# Changing a nanobody against a peptidoglycan-binding protein

The surface this nanobody covers is made of two loops and a neighbouring stretch of strands, with a mix of hydrophobic and charged side chains. It belongs to a peptidoglycan-binding protein from Actinomycetes, and the sequence here may be just one domain.

Target: MAATPAHAAYGPCNTTVHRTDGLAVDNYYVVPARTGNGLSCYMQYQTGSENAVEALQKAILRCYGETYAAQRIRDTGGADGSYGNGTVEAVRWLQANRLGVSADGVYGPATRQAMRWPDYWRDPRNGDIEFISCYNPPF

Starting nanobody: QVQLQESGGGLVQAGGSLRLSCAASGSVSNIVQMGWYRQAPGKQRELVAVISYASTKYADSVKGRFTISRDNAKNTVYLQMDSLRPEDTAVYYCNAFVKDSGFRYYWGQGTQVTVSS

This is the structural model for those sequences.
């Protein structure tokens, strides 16, 4: 019997979007998304666009950098935009040990909502991008 | 180090107006945003209005009634609150978002606004 995708009700993440939590005028988060379907999308082994997977990997490296999850990503090529075994292991570990959601190694809305994400500031004077901190935004 | 001093709170009848002021002192050249948040009893603190250089953002519940402005020469931010409603009753907090070698938020002690029906 062939396994079915864990989140067949919504498609794979194929892009990223900027979202704000309303705290500052010029801040934003970079979040995996699906064109025409907002933030309801999934990523799993060999699934997800390069930029969507990279956004997840960067969030894990920046906001969970001291954990086994971040080390698995570093050991398997860093934020390379590929949802390989290192990323599967990292997501599964976070789900079990930090997020309190099903530990299936598959990124979806439950994992997104439980995660902390890097908040960035774009300087309106010169366009420079700077990291502020990690938060769990309400989206 | 930034210090914030709020003023202008008080008791006002519904439909009335108040103007809050917040003066910043200390390392003020690194302030990149100032604004106002409020907290009503039993509720979480929420954004009211923020101003960054020439850009502004307002909570939906206050758009068209409240106006934020900044006097850069005095390092002071103002909140003009018109058409006040009882649900605007809260402690209003001034906030400064500061970029130095890192990012930091500074908060005032709060000023009470009470709108009677």
């Amino acid at each position: 019997m062939a396994a079915t995708p864990a989140h067949a009700a919504y498609g794979p993440c194929n892009t990223t979007v900027h979202r704000t939590d309303g705290l500052a005028v010029d801040n934003y988060y970079v979040v995996p998304a699906r064109t025409g379907n907002g933030l309801s999308c999934y990523m799993q082994y060999q699934t997800g666009s390069e930029n969507a997977v990279e956004a997840l990997q960067k969030a894990i490296l920046r906001c969970y950098g001291e954990t086994y999850a971040a080390q698995r990503i570093r050991d398997t090529g860093g934020a390379d935009g590929s949802y390989g075994n290192g990323t599967v292991e990292a997501v599964r570990w976070l789900q079990a040990n930090r997020l309190g959601v099903s530990a299936d190694g598959v990124y979806g809305p439950a994992t997104r909502q439980a995660m902390r994400w890097p908040d960035y500031w774009r300087d309106p004077r010169n366009g420079d991008i700077e990291f502020i901190s990690c938060y769990n935004p309400p989206f | 180090q930034v210090q914030l001093q709020e003023s202008g709170g008080g008791l006002v009848q519904a439909g009335g107006s108040l103007r809050l002021s917040c003066a910043a002192s200390g390392s003020v050249s690194n302030i990149v945003q100032m604004g106002w948040y409020r907290q009503a009893p039993g509720k979480q603190r929420e954004l009211v209005a923020v101003i960054s250089y020439a850009s502004t953002k307002y909570a939906d519940s206050v758009k068209g009634r409240f106006t934020i402005s900044r006097d850069n020469a005095k390092n002071t931010v103002y909140l003009q609150m018109d058409s006040l409603r009882p649900e605007d009753t809260a402690v209003y907090y001034c906030n400064a978002f500061v970029k130095d070698s890192g990012f930091r938020y500074y908060w005032g002690q709060g000023t009470q606004v009470t709108v009677s029906s």

All structures and outcomes here are computed, not measured. Residues are numbered sequentially along each chain, without an antibody numbering scheme. Each candidate is built from the best design so far, the baseline, and compared with it. The first baseline is the starting nanobody, which has no reliable placement on the target.

## Q33→W, F103→M and Y105→W

With Q33→W in the binding loop CDR1, and F103→M and Y105→W in CDR3, the candidate ranks lower. Tryptophans offer broad surfaces for packing, but the placement stays uncertain, so no contacts explain the result.

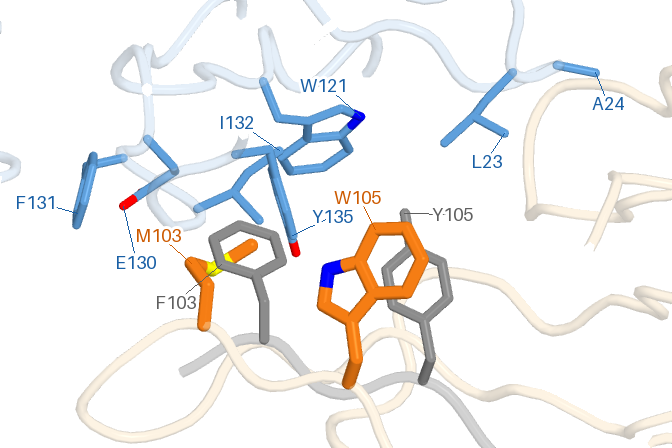
F103→M and Y105→W, with old side chains in gray, new ones in orange, and target residues including L23, W121, E130 and I132 in blue. Each close-up shows one of several predicted models, with close polar atoms joined by dashes; only those that persist from model to model count as bonds in the text.

## V28→T, F97→L and D100→N

Combining V28→T, F97→L and D100→N is predicted to diminish binding. CDR1 gains a hydroxyl, while CDR3 loses a ring and a negative charge. Again there is no dependable interface to interpret.

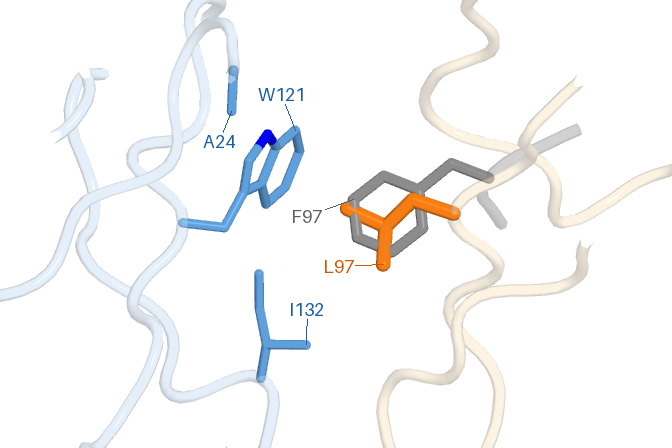
F97→L beside target residues A24, W121 and I132.

## S55→G and K57→L

Predicted affinity is lower with S55→G and K57→L in CDR2. Removing a small polar side chain and trading a charge for hydrocarbon leaves the placement unresolved. The starting nanobody remains the baseline.

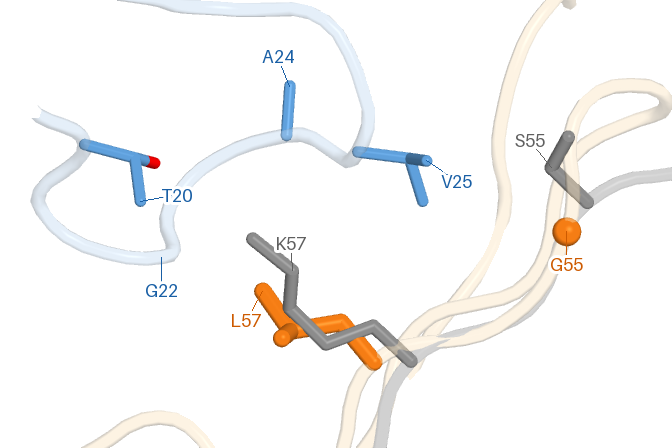
K57→L and S55→G with the target's T20, G22, A24 and V25.

## Y53→W, K57→L and F97→W

Together, Y53→W, K57→L and F97→W are predicted to boost binding greatly, and a well-defined complex appears. The binder's W53 rests against the target's P124 and R125, while its L57 meets G22 and A24 in the other target loop. Binder W97 spans target A24, W121 and I132.

Tryptophan's large ring system plausibly suits this hydrophobic area between loop and strands, although no single change can take the credit. All three carry forward.

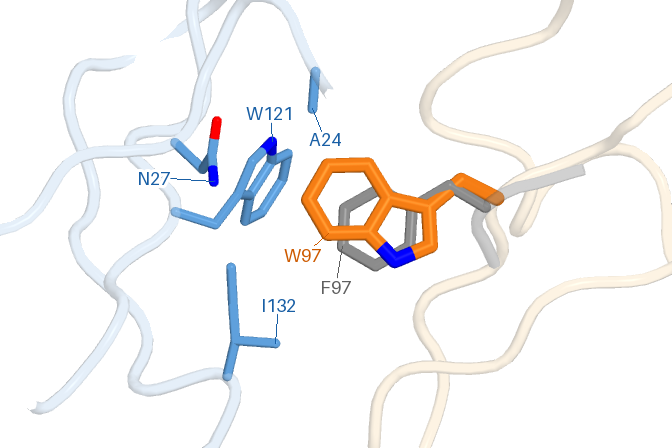
F97→W among target residues A24, N27, W121 and I132.

## S55→K, K99→G and F103→Y

The candidate carrying S55→K, K99→G and F103→Y ranks far lower and can no longer be placed reliably. In the baseline, S55 only grazes target V25, but K99 lies against target W121 and forms a salt bridge with target E130. Binder F103 covers the target's W121, E130 and I132. Glycine cannot supply lysine's charge or reach, and tyrosine adds polarity to a packed ring. Either could contribute, as could the new lysine.

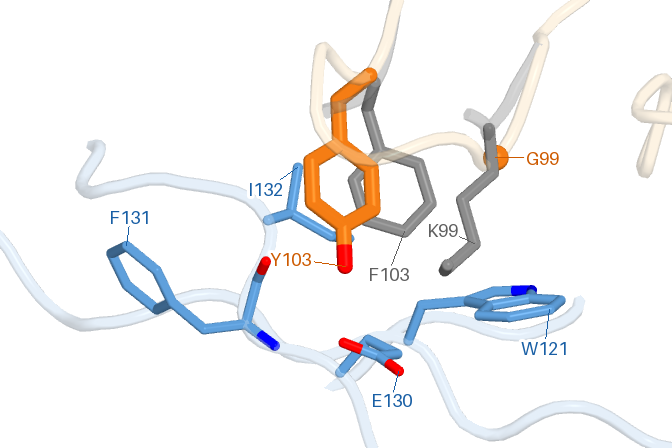
F103→Y and K99→G, laid onto the earlier design's pose, with target W121, E130, F131 and I132.

## V32→T, F103→L and Y105→W

With V32→T, F103→L and Y105→W, predicted affinity is much lower, and the placement becomes uncertain. The baseline's V32 and F103 both lean on target W121, while its Y105 just brushes target L23. A more polar residue at 32 and a missing ring at 103 may weaken the packing around that tryptophan.

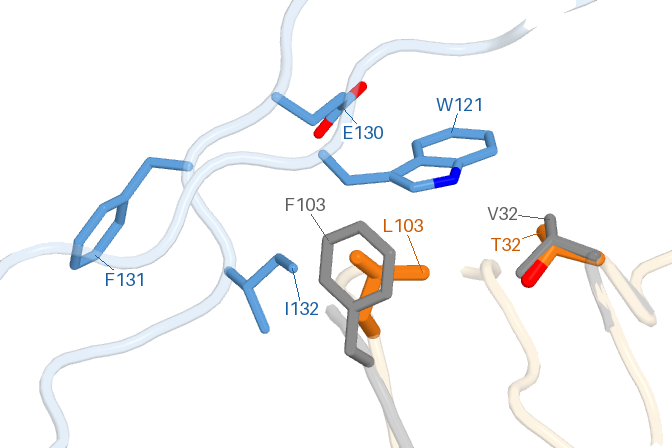
F103→L and V32→T near the target's W121, E130, F131 and I132.

## A54→G

On its own, A54→G ranks higher and enters the baseline. Alanine sits against target P124, whereas glycine makes no consistent contact, so the contacts alone do not explain the gain. Perhaps CDR2 benefits from extra room or from backbone angles that glycine adopts easily.

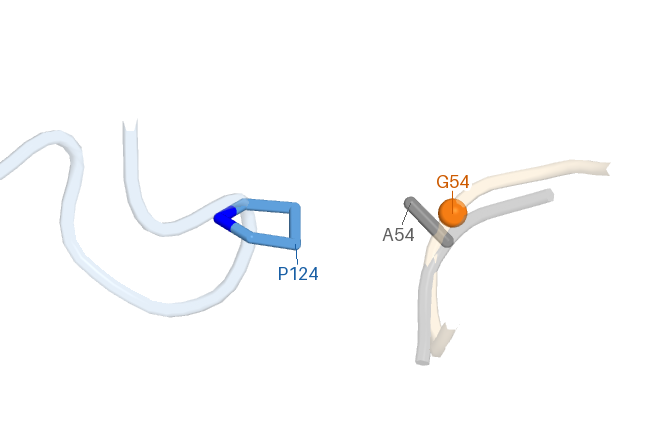
A54→G next to target P124.

## T56→S

The T56→S candidate is superior by the score, and the change is kept. Serine retains the hydroxyl and drops a methyl group. Both residues only skim target V25, leaving the reason unclear.

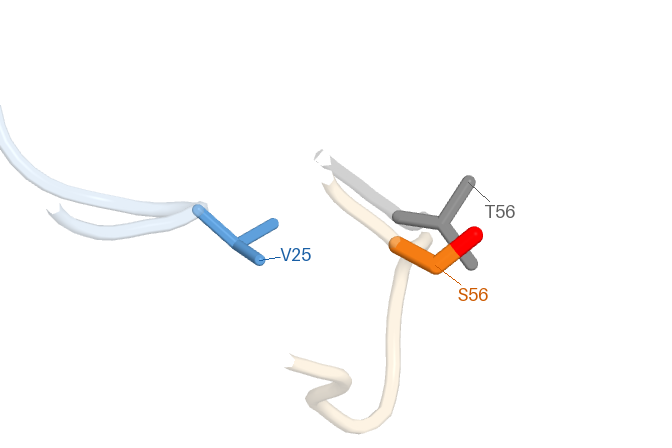
T56→S next to target V25.

## V32→I and S55→G

Pairing V32→I with S55→G is predicted to boost binding, and both join the baseline. Isoleucine keeps valine's contact with target W121 and offers it more hydrocarbon. Glycine, like serine, touches target V25 only lightly.

Elsewhere, binder W53 loses its packing with target P124, and binder K99 its salt bridge with target E130, so neither interaction seems indispensable. Fuller packing or a more flexible CDR2 might compensate, but the two effects cannot be separated.

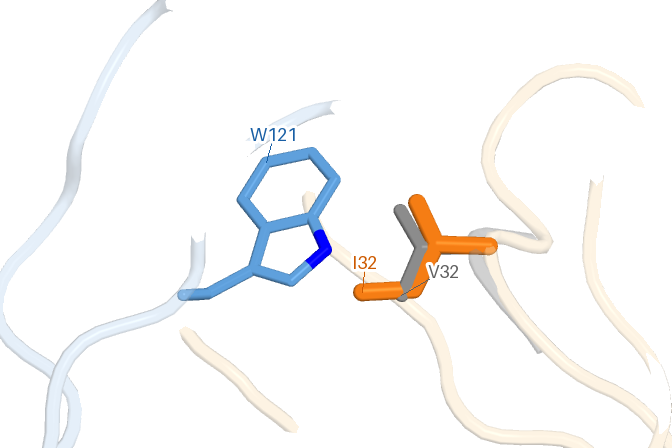
V32→I beside target W121.

## G54→A and F103→Y

Making G54→A and F103→Y together gives a candidate that is far inferior by the score, with no trustworthy placement. Alanine restores a methyl where glycine now grazes the target's V25, D26 and P124. Tyrosine adds a hydroxyl to the ring that covered target W121, E130 and I132. Either addition could disturb the fit.

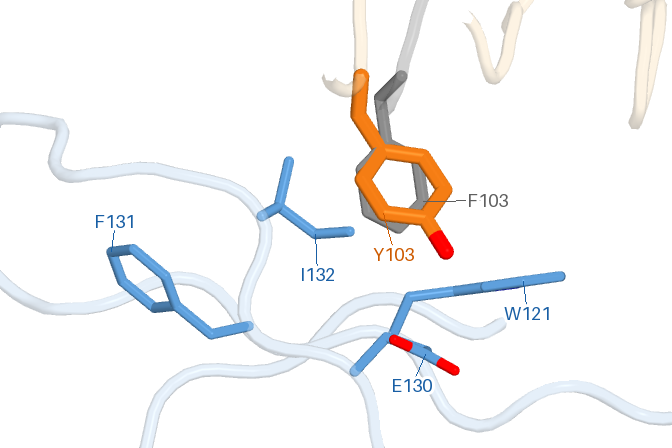
F103→Y with target residues W121, E130, F131 and I132.

## G54→Q

Predicted affinity is far lower after G54→Q, and the complex loses its definition. Glycine's light contact with target V25, D26 and P124 might look like an opening for a long polar side chain, but the result suggests there is little room for one.

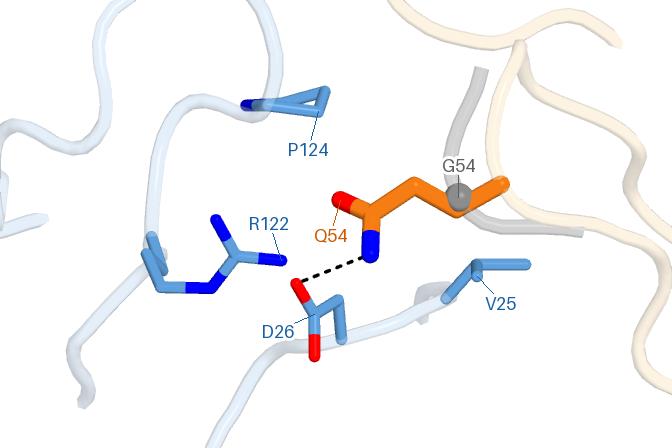
G54→Q with the target's V25, D26, R122 and P124.

## G54→L

The G54→L candidate ranks much lower. Leucine presses against target D26 and P124, which glycine only brushed, and binder W53 regains its contact with P124. However, binder W97 loses its packing against target A24. Bulk at 54 may shift the nanobody, adding local contact at the expense of the wider fit. Glycine stays.

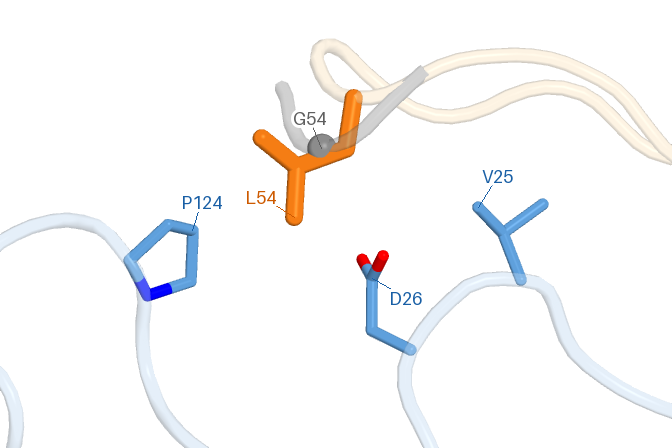
G54→L with the target's V25, D26 and P124.

## I32→L, W53→E and K99→H

As a group, I32→L, W53→E and K99→H are predicted to diminish binding. Leucine still meets target W121. Glutamate keeps tryptophan's contact with target R125 and adds P124, and binder Q33 gains a hydrogen bond to the backbone of target L23.

Histidine, though, hardly reaches target E130, where lysine was packed. Its shorter, mostly neutral side chain may be the cost, or the loss of tryptophan's broad face against the arginine may be.

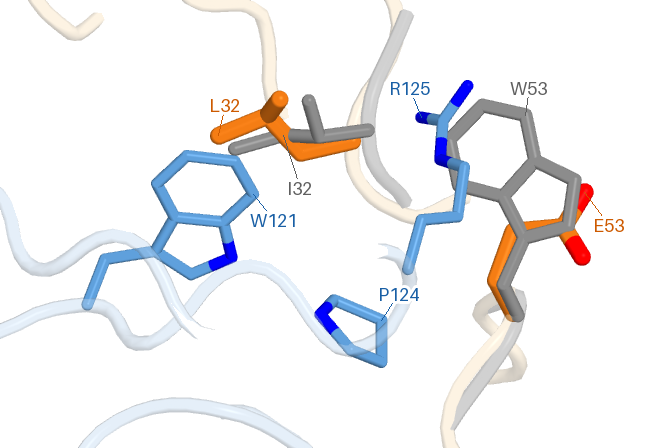
W53→E and I32→L near target W121, P124 and R125.

## Q33→R

By the score, Q33→R is greatly inferior. Glutamine lies against target A24 and hydrogen-bonds to the backbone of target V25. Arginine keeps the A24 contact but bonds to target N27 instead.

Packing is also lost between binder S52 and target V25, binder L57 and target G22, and binder W97 and target A24. The longer, charged side chain seems to unsettle the fit along this whole loop.

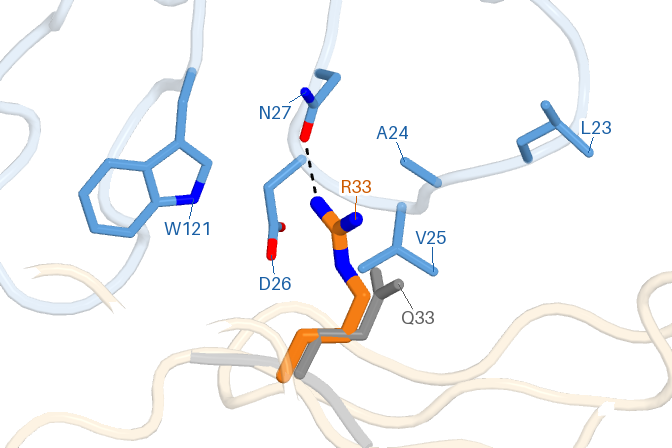
Q33→R with target residues L23 through N27 and W121.

## Q33→R, W53→F and W97→L

This combination of Q33→R, W53→F and W97→L ranks far lower, and its placement is unresolved. It shrinks the side chains that covered target R125 and the target's A24, W121 and I132. Because Q33→R is already costly alone, the effect of the other two changes is unknown.

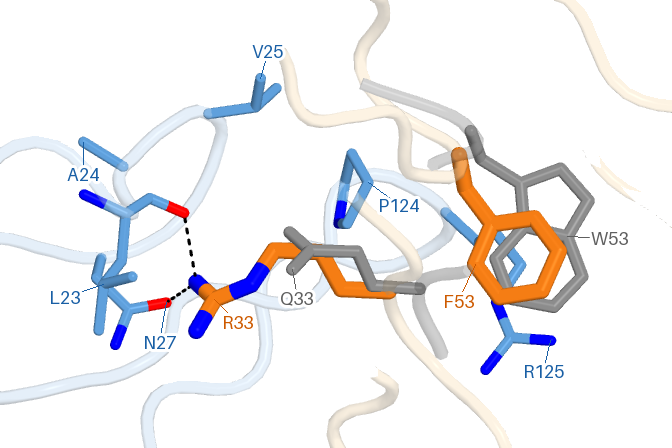
Q33→R and W53→F with target residues including A24, V25, P124 and R125.

## Q33→T

Q33→T is predicted to diminish binding sharply, leaving no dependable complex. Threonine is polar but may be too short to reach the backbone of target V25. With both a longer and a shorter replacement faring poorly, glutamine's length and amide group appear well matched to this spot.

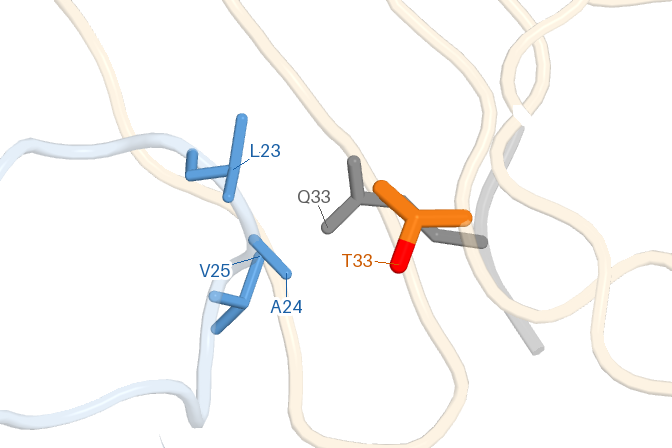
Q33→T beside target L23, A24 and V25.

## F103→Y

With F103→Y alone, predicted affinity is much lower. Tyrosine keeps the contact with target I132 and hydrogen-bonds to target E130, but loses phenylalanine's packing against target W121 and E130. Binder K99 recovers its salt bridge to E130, and binder W97 gains contact with target N27, yet these do not compensate.

Accommodating the hydroxyl may pull the ring out of its hydrophobic seat. That could also contribute to the earlier results involving F103→Y.

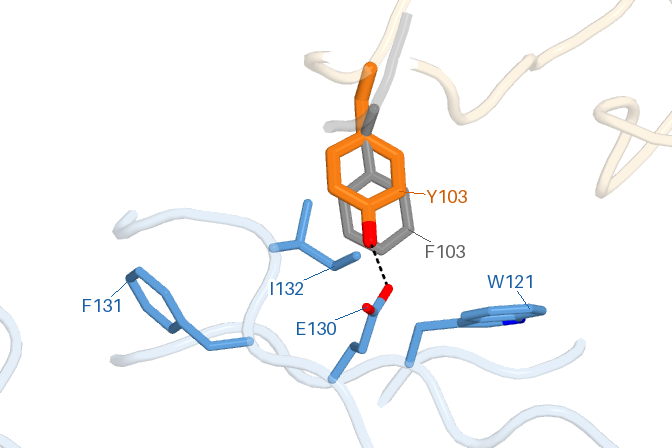
F103→Y among the target's W121, E130, F131 and I132.

## The final design

The best design is the baseline formed by adding V32→I and S55→G. In all, it carries V32→I, Y53→W, A54→G, S55→G, T56→S, K57→L and F97→W. It ranks far higher than the start, and its interface is confidently predicted.

Final nanobody: QVQLQESGGGLVQAGGSLRLSCAASGSVSNIIQMGWYRQAPGKQRELVAVISWGGSLYADSVKGRFTISRDNAKNTVYLQMDSLRPEDTAVYYCNAWVKDSGFRYYWGQGTQVTVSS

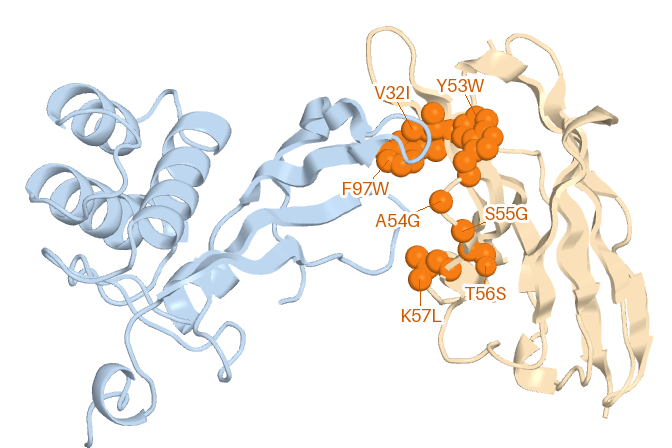
The final complex, with the target in pale blue, the binder in pale orange and side chains that differ from the start as orange spheres.

## What this target wants

The predictions favor hydrophobic cover for the target's strands, with binder I32, W97 and F103 gathered around target W121 and the two aromatics also reaching target I132. Nearby, the binder's long, positive K99 lies along target E130, and its W53 offers a flat face to target R125.

Along the target loop from G22 to D26, the favored design combines packing with hydrogen bonds. Binder L57 covers G22 to A24, and framework L47 meets target L23. Binder Q33 bonds to the target's V25 backbone, and binder S52 to target D26.

The clearest evidence comes from single changes, which favor glutamine at 33, glycine at 54, serine over threonine at 56 and phenylalanine over tyrosine at 103. The predictions argue against bulk at 54, arginine or threonine at 33, and gaining a polar contact at the cost of packing around the target's A24 and W121.